The target is a fasciclin domain-containing protein from Hymenobacter: MLKHLLLTLAAAGTSLAALAQQGPGFATAGKAGVAVQATGARALPSRGASFLAPMSLSGNTFSAASPIVRNLQDAGTYKHLVLAAERAYLVDVLQQAGPHTVFAPNDDAFGQLPAGLLDDLSRPHNRARLHALIGTHIVPGDLKEQDLTPGRVLTTVAGTTLTVRRSGGRVALEDQFGKRAYLTVTNQPASNGTVHTLANVLGLP

The starting binder is a nanobody, numbered sequentially along its chain: QVQLVESGGGLVQAEGSLRLSCLVSGDLFSTSSLGWYRQAPGKQREFVARILTNGETGYADSVRGRFTISKDNSKKTLYLQMGSLQPEDTAVYYCRLSADDDYWGQGTQVTVSS

Here is the predicted structure of the unmutated complex.
């Protein structure tokens, strides 16, 4: 009986022409659903709950009512950054009144690092190195994208520098080693500053 | 338009010194970040030192305390004073001018014999 039910679901899913699993109407009844793909979209029940709180007026997931660390946690795409900041003892800095500007690599940006590098940096004996790395992404002040003018030199909380570059209509930051990372999502608000998403991790030779 | 020409490379014994120069043509010298990079055989190009438009300098850990970067705006020349040279400093050294675009010199060979 149960196996037949599973098989029926799979068959319903495999008759793809029939299975645009989008509608609730049949309740996701279908687990059938995977059809697909396409079109229908799959039920995302948790989305309804997440949209009870108002989104920012700028249409991003960040809220000007919440501090930077809370916004990064709630977004769910900065898990490596948040954990690294905790292990580096920088969460307390980011909870202060600020203002702070954070150039935040997302989890995809951290995924570009050589395998095992972040884990190695996260070990207790490397805390000073991790602190310098994460601190390279934090600048005192409230800097909006329009404040990032070409050639401007920013001093980070790690005592390192970032230099603003603009090429082809894109804004990049150049670190102390000459590596560049582009901003992807800018001007994300927080109660104690501003977050800009960064396409790759800076501060590594 | 913008050209960077390195000079001052050569063969030197370990513990010796060299001074590299990079002459920059064009009008970006005083408004750009300037730096030195090196590439040893079989390795990737690596950062050595830089000087920012505000005059702040920075060094790779492997050269800190041994190398000094400086510039002369009137001569449009970037310098790298290299002291206490070791065989592992053997590389082609490149000058970089970093504005919104990057400009690189052709490189100058430094060889440190033991």
């Amino acid at each position: 009986m149960l196996k037949h039910l599973l098989l029926t679901l799979a068959a319903a899913g495999t008759s793809l022409a029939a299975l645009a699993q989008q509608g609730p109407g049949f309740a996701t009844a279908g687990k059938a659903g995977v059809a697909v793909q396409a079109t229908g979209a799959r039920a995302l029940p948790s989305r309804g709950a997440s949209f009870l709180a108002p989104m920012s007026l700028s249409g991003n997931t960040f809220s000007a009512a919440s501090p930077i660390v809370r916004n990064l946690q709630d977004a769910g795409t900065y898990k490596h950054l948040v954990l690294a900041a905790e292990r580096a003892y920088l969460v307390d800095v980011l909870q202060q009144a600020g203002p702070h500007t954070v150039f935040a690599p997302n989890d995809d940006a951290f995924g570009q690092l050589p395998a095992g590098l972040l884990d190695d940096l996260s070990r207790p004996h490397n805390r000073a190195r991790l602190h310098a790395l994460i601190g390279t992404h934090i600048v005192p002040g409230d800097l909006k994208e329009q404040d990032l003018t070409p050639g401007r030199v920013l001093t980070t909380v790690a005592g390192t520098t970032l230099t603003v570059r603009r090429s082809g209509g894109r804004v990049a930051l150049e670190d102390q080693f000459g590596k560049r990372a582009y901003l992807t999502v800018t001007n994300q608000p927080a109660s104690n500053g501003t977050v800009h998403t960064l396409a790759n991790v800076l501060g590594l030779p | 338009q913008v050209q960077l020409v390195e000079s001052g490379g050569g063969l030197v014994q370990a513990e010796g010194s060299l001074r590299l120069s990079c002459l920059v043509s064009g009008d970006l010298f005083s408004t750009s970040s300037l730096g030195w990079y090196r590439q040893a055989p079989g390795k990737q190009r690596e950062f050595v030192a830089r000087i920012l438009t505000n005059g702040e300098t920075g060094y790779a850990d492997s050269v800190r305390g041994r190398f000094t970067i400086s510039k002369d705006n009137s001569k449009k020349t970037l310098y790298l004073q290299m002291g206490s040279l070791q065989p592992e400093d053997t590389a082609v050294y490149y000058c970089r001018l970093s504005a919104d675009d990057d400009y690189w010199g052709q490189g100058t060979q430094v060889t440190v014999s033991s």

All structures and binding effects here are computed, not measured, and may be mistaken.

The binder's Arg50, in CDR2, rests against the target's Gln176, while Ser98, in CDR3, hydrogen-bonds to the target's Arg165, Glu174 and Arg180. Is predicted binding preserved, improved or reduced by Arg50Ser with Ser98Leu? Reduced, so the starting design remains the parent, the best design so far on which each mutant is built. The mutant has no reliable placement on the target. Leucine may fit poorly among those charged groups, and serine lacks arginine's reach, but either replacement could be responsible.

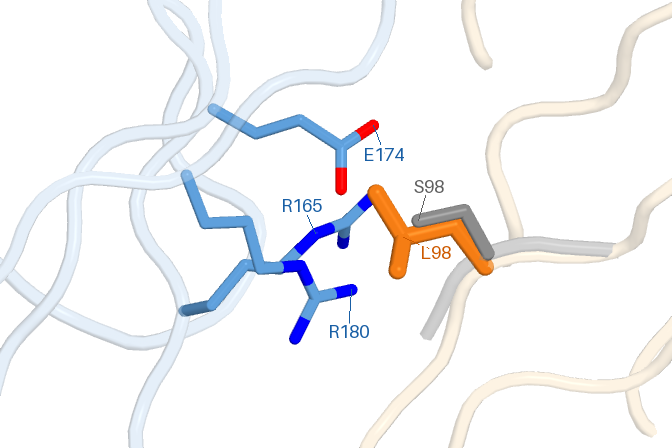
Ser98Leu overlaid on the parent's pose near Arg165, Glu174 and Arg180, with the old side chain gray, the new one orange and target residues blue. The close-ups each come from a single predicted structure, whose polar contacts are dashed; the text follows the consensus of the predictions, so the two can differ.

Glu56, in CDR2, only grazes the target's Gly159 and Thr161. Asp100, in CDR3, lies against the target's Arg166 and hydrogen-bonds to its backbone, while its own backbone bonds to the target's Arg180. Does predicted binding rise after Glu56Gln with Asp100Tyr? No, it falls, and the binding geometry becomes uncertain. Losing an acid beside target arginines is a plausible cause, though the two replacements cannot be separated.

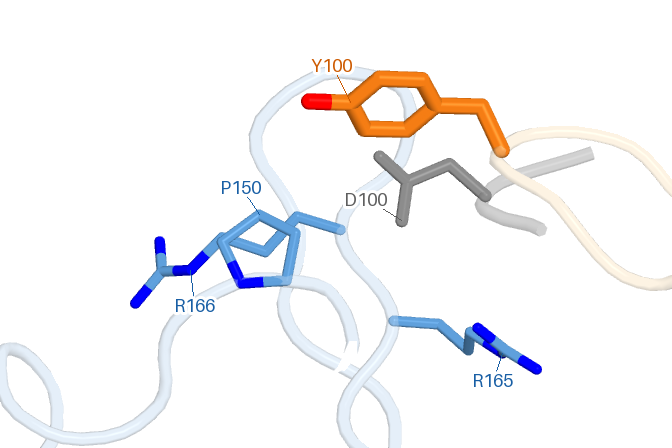
Asp100Tyr overlaid on the parent's pose, with the target's Pro150, Arg165 and Arg166.

Arg96, in CDR3, forms a salt bridge with the target's Glu174 and a hydrogen bond to its Gly178 backbone, but sits near the like-charged Arg180. Is the Arg96Tyr mutant predicted to be a stronger or weaker binder than the parent? Weaker, with no dependable pose. Tyrosine cannot form the salt bridge, which probably matters more than any relief from repulsion.

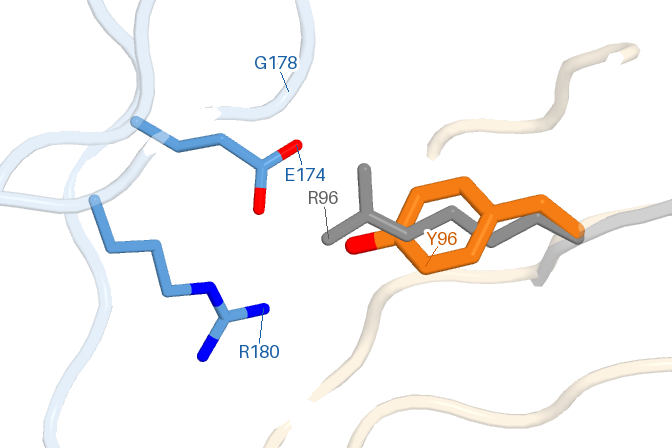
Arg96Tyr overlaid on the parent's pose, with the target's Glu174, Gly178 and Arg180.

Is there any predicted penalty from Arg50Ala, at the residue that leans on the target's Gln176? Yes, a penalty, and the mutant finds no convincing way to dock. This lone replacement shows that Arg50 matters, presumably because its long, charged side chain reaches a surface that a methyl group cannot.

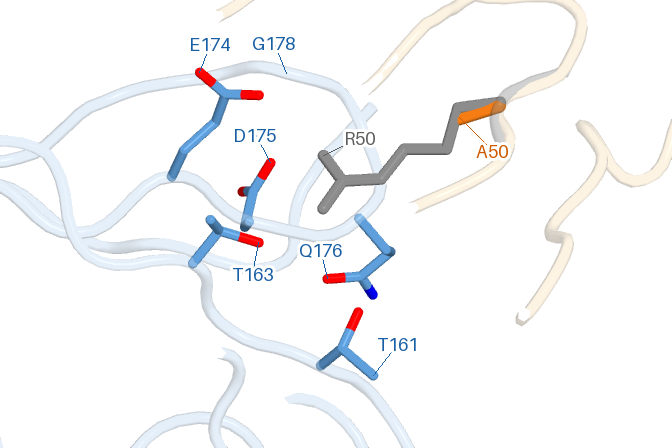
Arg50Ala overlaid on the parent's pose, with target residues including Glu174, Asp175 and Gln176.

Arg50Glu with Asp100Arg reverses two charges, one beside the target's Gln176 and one against its Arg166. Is modelled binding preserved, improved or reduced? Reduced, and the pose is unresolved. In the parent's arrangement, Glu50 would sit near the target's acidic Glu174 and Asp175, and Arg100 among target arginines. Either mismatch could explain the loss.

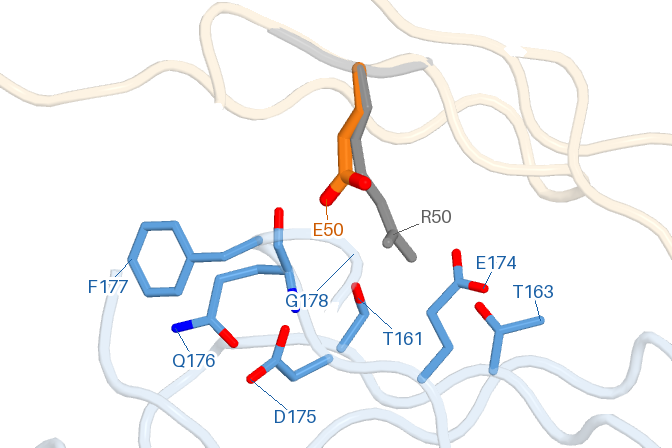
Arg50Glu overlaid on the parent's pose, with target residues including Glu174, Asp175, Gln176 and Phe177.

Thr53, in CDR2, just brushes the target's Val153. Does predicted binding rise after Thr53Ile? No, it falls, leaving no trustworthy pose. A greasier side chain would seem to suit a valine neighbor, and so light a contact does not explain the result.

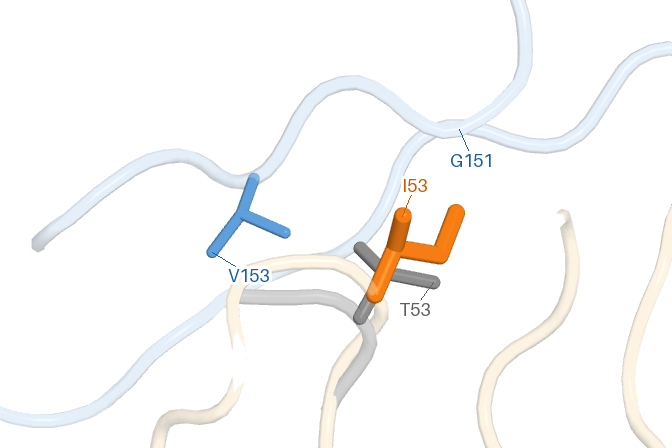
Thr53Ile beside the target's Gly151 and Val153.

Ser33, in CDR1, hydrogen-bonds to the target's Arg165. Is the Ser33Leu mutant expected to bind more strongly or weakly than the parent? More weakly, and its position on the target is uncertain. Leucine has no hydroxyl to offer and may be too bulky for this polar spot.

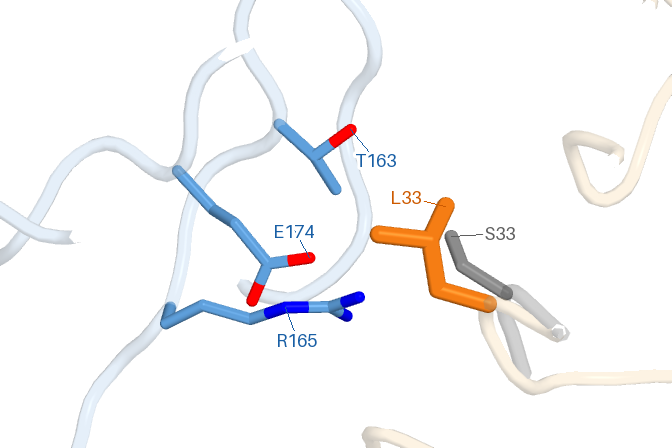
Ser33Leu overlaid on the parent's pose, with the target's Thr163, Arg165 and Glu174.

Any predicted penalty from Arg96His, at the residue that pairs with the target's Glu174 and bonds to its Gly178 backbone? Yes, a penalty, with no clear docking arrangement. Histidine is shorter and mostly neutral. Taken with the tyrosine result, this suggests the position needs arginine's reach and positive charge.

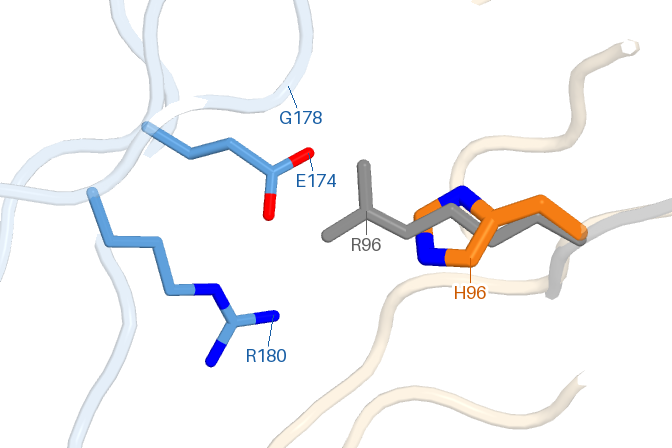
Arg96His overlaid on the parent's pose, with the target's Glu174, Gly178 and Arg180.

Asn54, in CDR2, makes only glancing contact with the target's Val153. Is predicted binding preserved, improved or reduced following Asn54Arg? Reduced, and the mutant does not settle reliably on the target. Valine offers arginine no charged partner, but the contacts give no real explanation.

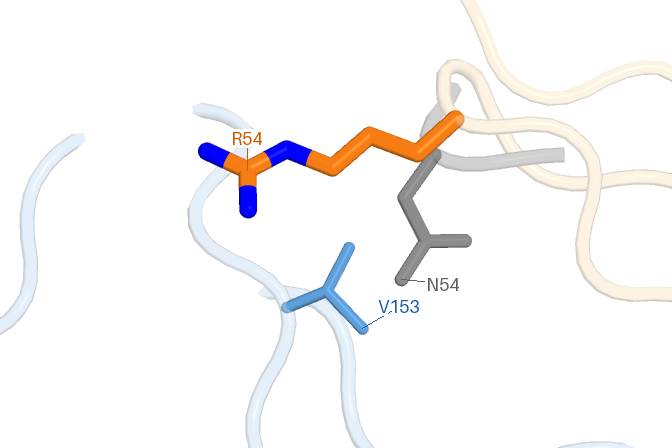
Asn54Arg overlaid on the parent's pose, with the target's Val153.

Does computed binding rise after Thr53Tyr, which puts a ring on the residue skimming the target's Val153? No, it falls, and the pose is in doubt. Isoleucine and tyrosine are both larger than threonine, so the loop may have little room here, or may rely on threonine for its shape.

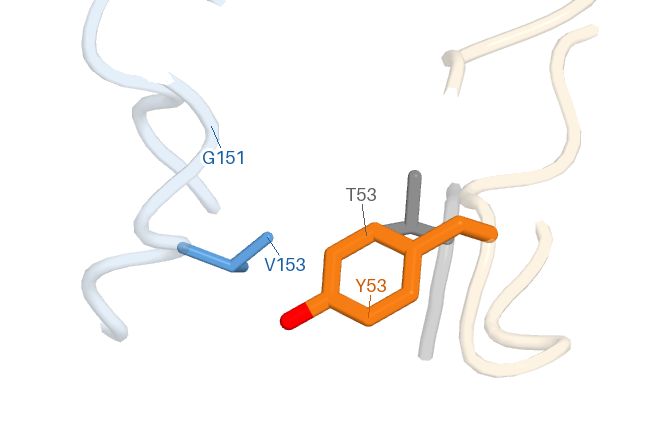
Thr53Tyr overlaid on the parent's pose, with the target's Gly151 and Val153.

Asp100 still lies along the target's Arg166, with hydrogen bonds to that residue's backbone and to Arg180. Is the Asp100Leu mutant a stronger or weaker predicted binder than the parent? Weaker, without a credible pose. Leucine is branched like aspartate, so this single replacement points to the value of the carboxylate, which can accept hydrogen bonds and complement nearby arginines.

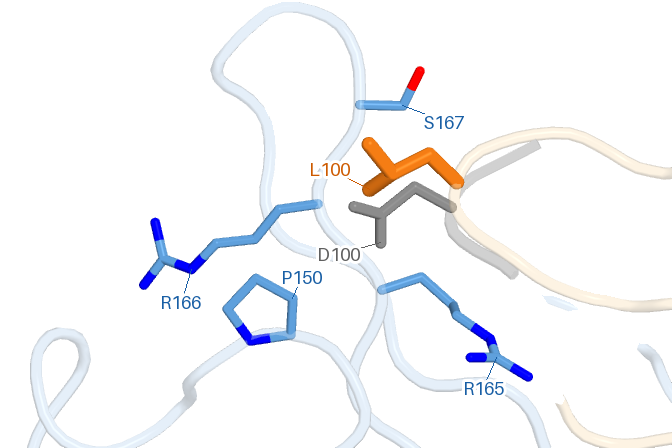
Asp100Leu overlaid on the parent's pose, with the target's Pro150, Arg165, Arg166 and Ser167.

Gly58, in CDR2, has no consistent contact with the target. Any predicted penalty from Gly58Tyr? None; it is a large bonus, and this mutant becomes the parent. Tyr58 hydrogen-bonds to both the backbone and side chain of the target's Thr161 and lies against its Gln176. The binder's Arg50 gains contact with the target's Phe177 and Gly178, though it also nears the like-charged Arg165.

Meanwhile, the binder's Ser98 loses its side-chain hydrogen bonds, so these appear dispensable. The likely source of the gain is a ring that fills unused space and holds a hydroxyl against a polar strand of the target.

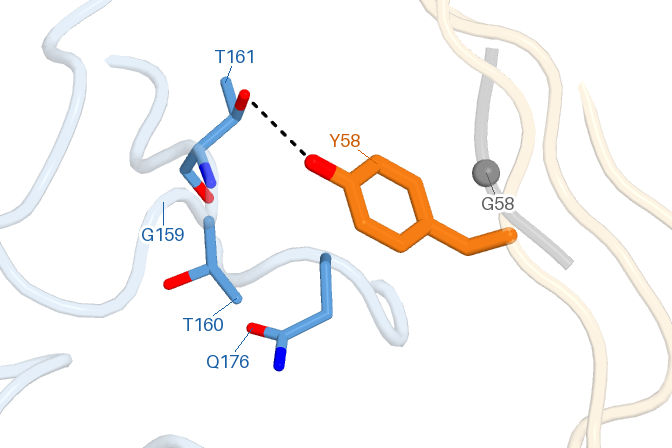
Gly58Tyr with the target's Gly159, Thr160, Thr161 and Gln176.

In this parent, Ser98 bonds to the target's Arg165 only through its own backbone. Is predicted binding preserved, improved or reduced following Ser98Phe? Greatly reduced, with no reliable pose. Phenylalanine could in principle make the same backbone bond, so the likelier trouble is a large, nonpolar group crowding a charged patch. That also fits the earlier mutant carrying leucine here.

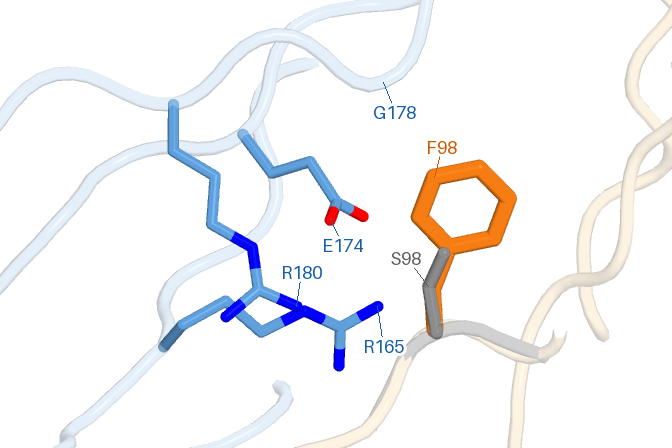
Ser98Phe overlaid on the parent's pose, with the target's Arg165, Glu174, Gly178 and Arg180.

Ser33 now only grazes the target's Arg165, while Tyr58 bonds to the target's Thr161 and rests on its Gln176. Does predicted binding rise after Ser33Pro with Tyr58Phe? No, it falls sharply. Pro33 still grazes Arg165 and Phe58 still meets Gln176, but the bonds from position 58 to Thr161 vanish. The binder also loses Leu52's packing and Glu56's hydrogen bond with Thr161, and Arg96's salt bridge with the target's Glu174. The tyrosine hydroxyl may anchor the wider interface, although proline could also be distorting CDR1.

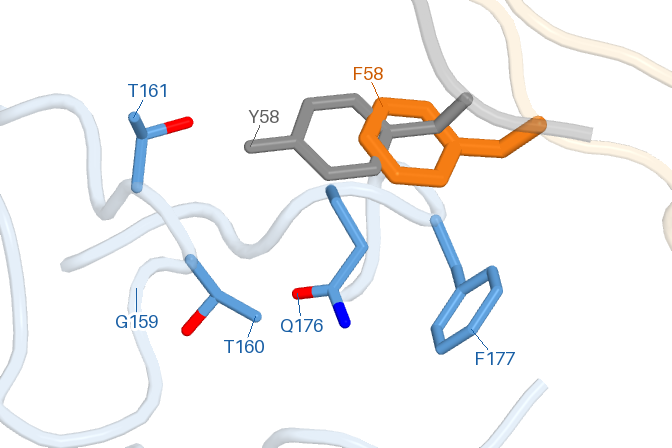
Tyr58Phe with the target's Gly159, Thr160, Thr161, Gln176 and Phe177.

The parent's Glu56 hydrogen-bonds to the target's Thr161, and Ala99, in CDR3, uses its backbone to bond to the target's Arg165 and Arg180. Is the mutant with Glu56Lys and Ala99Ser predicted to bind more strongly or weakly? More strongly, and both replacements are carried forward into a new parent. Lys56 bonds to the backbone of the target's Gly159, while Ser99 keeps alanine's backbone bonds. Lysine's long, flexible donor may suit that backbone, and serine is small enough to leave CDR3 in place, but neither can be credited alone.

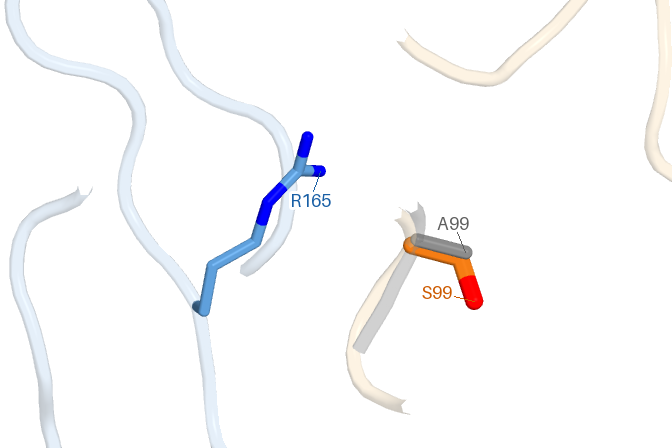
Ala99Ser beside the target's Arg165.

Ser99 holds the target's Arg165 and Arg180 through its backbone, and Asp100 keeps its contacts with the target's Arg166 and Arg180. Any modelled penalty from Ser99Asn with Asp100Glu? Yes, a penalty. The hydrogen bonds survive, but the pose shifts, and Glu100 lies against Arg165 instead of Arg166. One or both longer side chains may be displacing the loop even though the charge is unchanged.

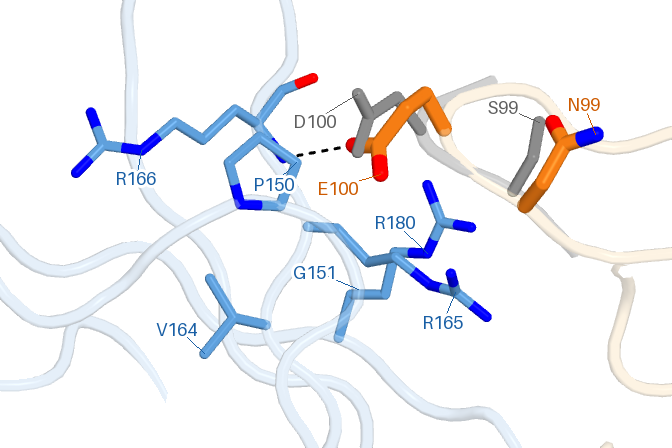
Ser99Asn and Asp100Glu, with target residues including Arg165, Arg166 and Arg180.

Arg50 in the current parent forms a salt bridge with the target's Glu174, bonds to the backbone of its Asp175 and Gln176, and lies across its Phe177 and Gly178, near the like-charged Arg165. Asp100 still engages the target's Arg166 and Arg180. Is predicted binding preserved, improved or reduced by Arg50His with Asp100Glu? Greatly reduced. His50 retains just the bond to the Gln176 backbone, and Glu100 only skims the target's Pro150, Arg166, Ser167 and Arg180. Histidine is probably too short and too weakly charged to stand in for arginine, though glutamate may share the blame.

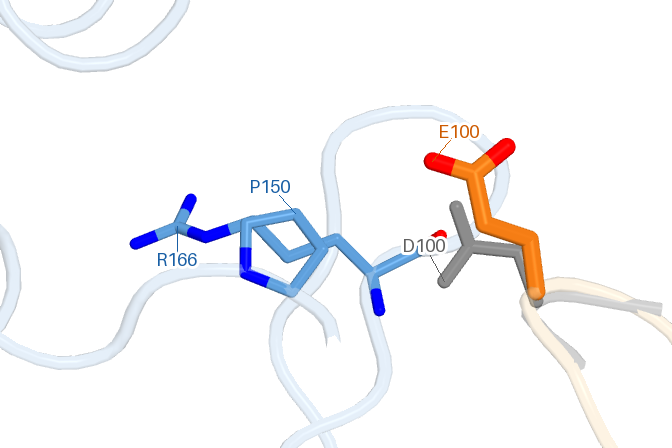
Asp100Glu near the target's Pro150 and Arg166, with the parent overlaid on the mutant's pose.

The best design overall carries Glu56Lys, Gly58Tyr and Ala99Ser. It is predicted to bind far better than the starting nanobody, with a confidently modelled interface.

Its sequence is: QVQLVESGGGLVQAEGSLRLSCLVSGDLFSTSSLGWYRQAPGKQREFVARILTNGKTYYADSVRGRFTISKDNSKKTLYLQMGSLQPEDTAVYYCRLSSDDDYWGQGTQVTVSS

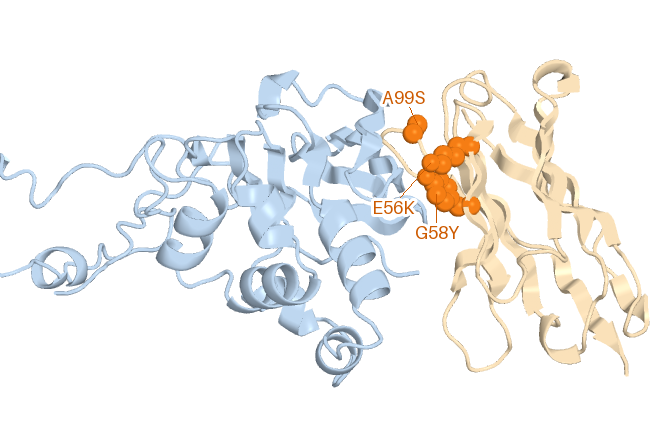
The whole final complex, with the target pale blue, the binder pale orange and side chains that differ from the start as orange spheres.

Against this target, the predictions favor long, positive side chains at binder positions 50 and 96, where arginines pair with the target's Glu174 and bond to the backbone just beyond it. They favor tyrosine at 58, with its ring against the target's Gln176 and its hydroxyl at Thr161. Lysine at 56 and serine at 99 are favored as a pair. The binder's Tyr37 and Phe47 meet the target's Phe177, and its Leu52 covers Thr161, though none of the three was varied.

Facing the target's Arg165, Arg166 and Arg180, the models prefer small residues at binder positions 33, 98 and 99 and a short acid at 100. Much of that contact runs through the CDR3 backbone, with the binder's Asp102 adding a salt bridge to Arg180. The changes to avoid, on these predictions, are replacing either binder arginine, putting bulky nonpolar groups at 33, 98 or 100, and enlarging 53 or 54. Glutamate at 100 and phenylalanine at 58 also look risky, although each was tried only alongside another replacement.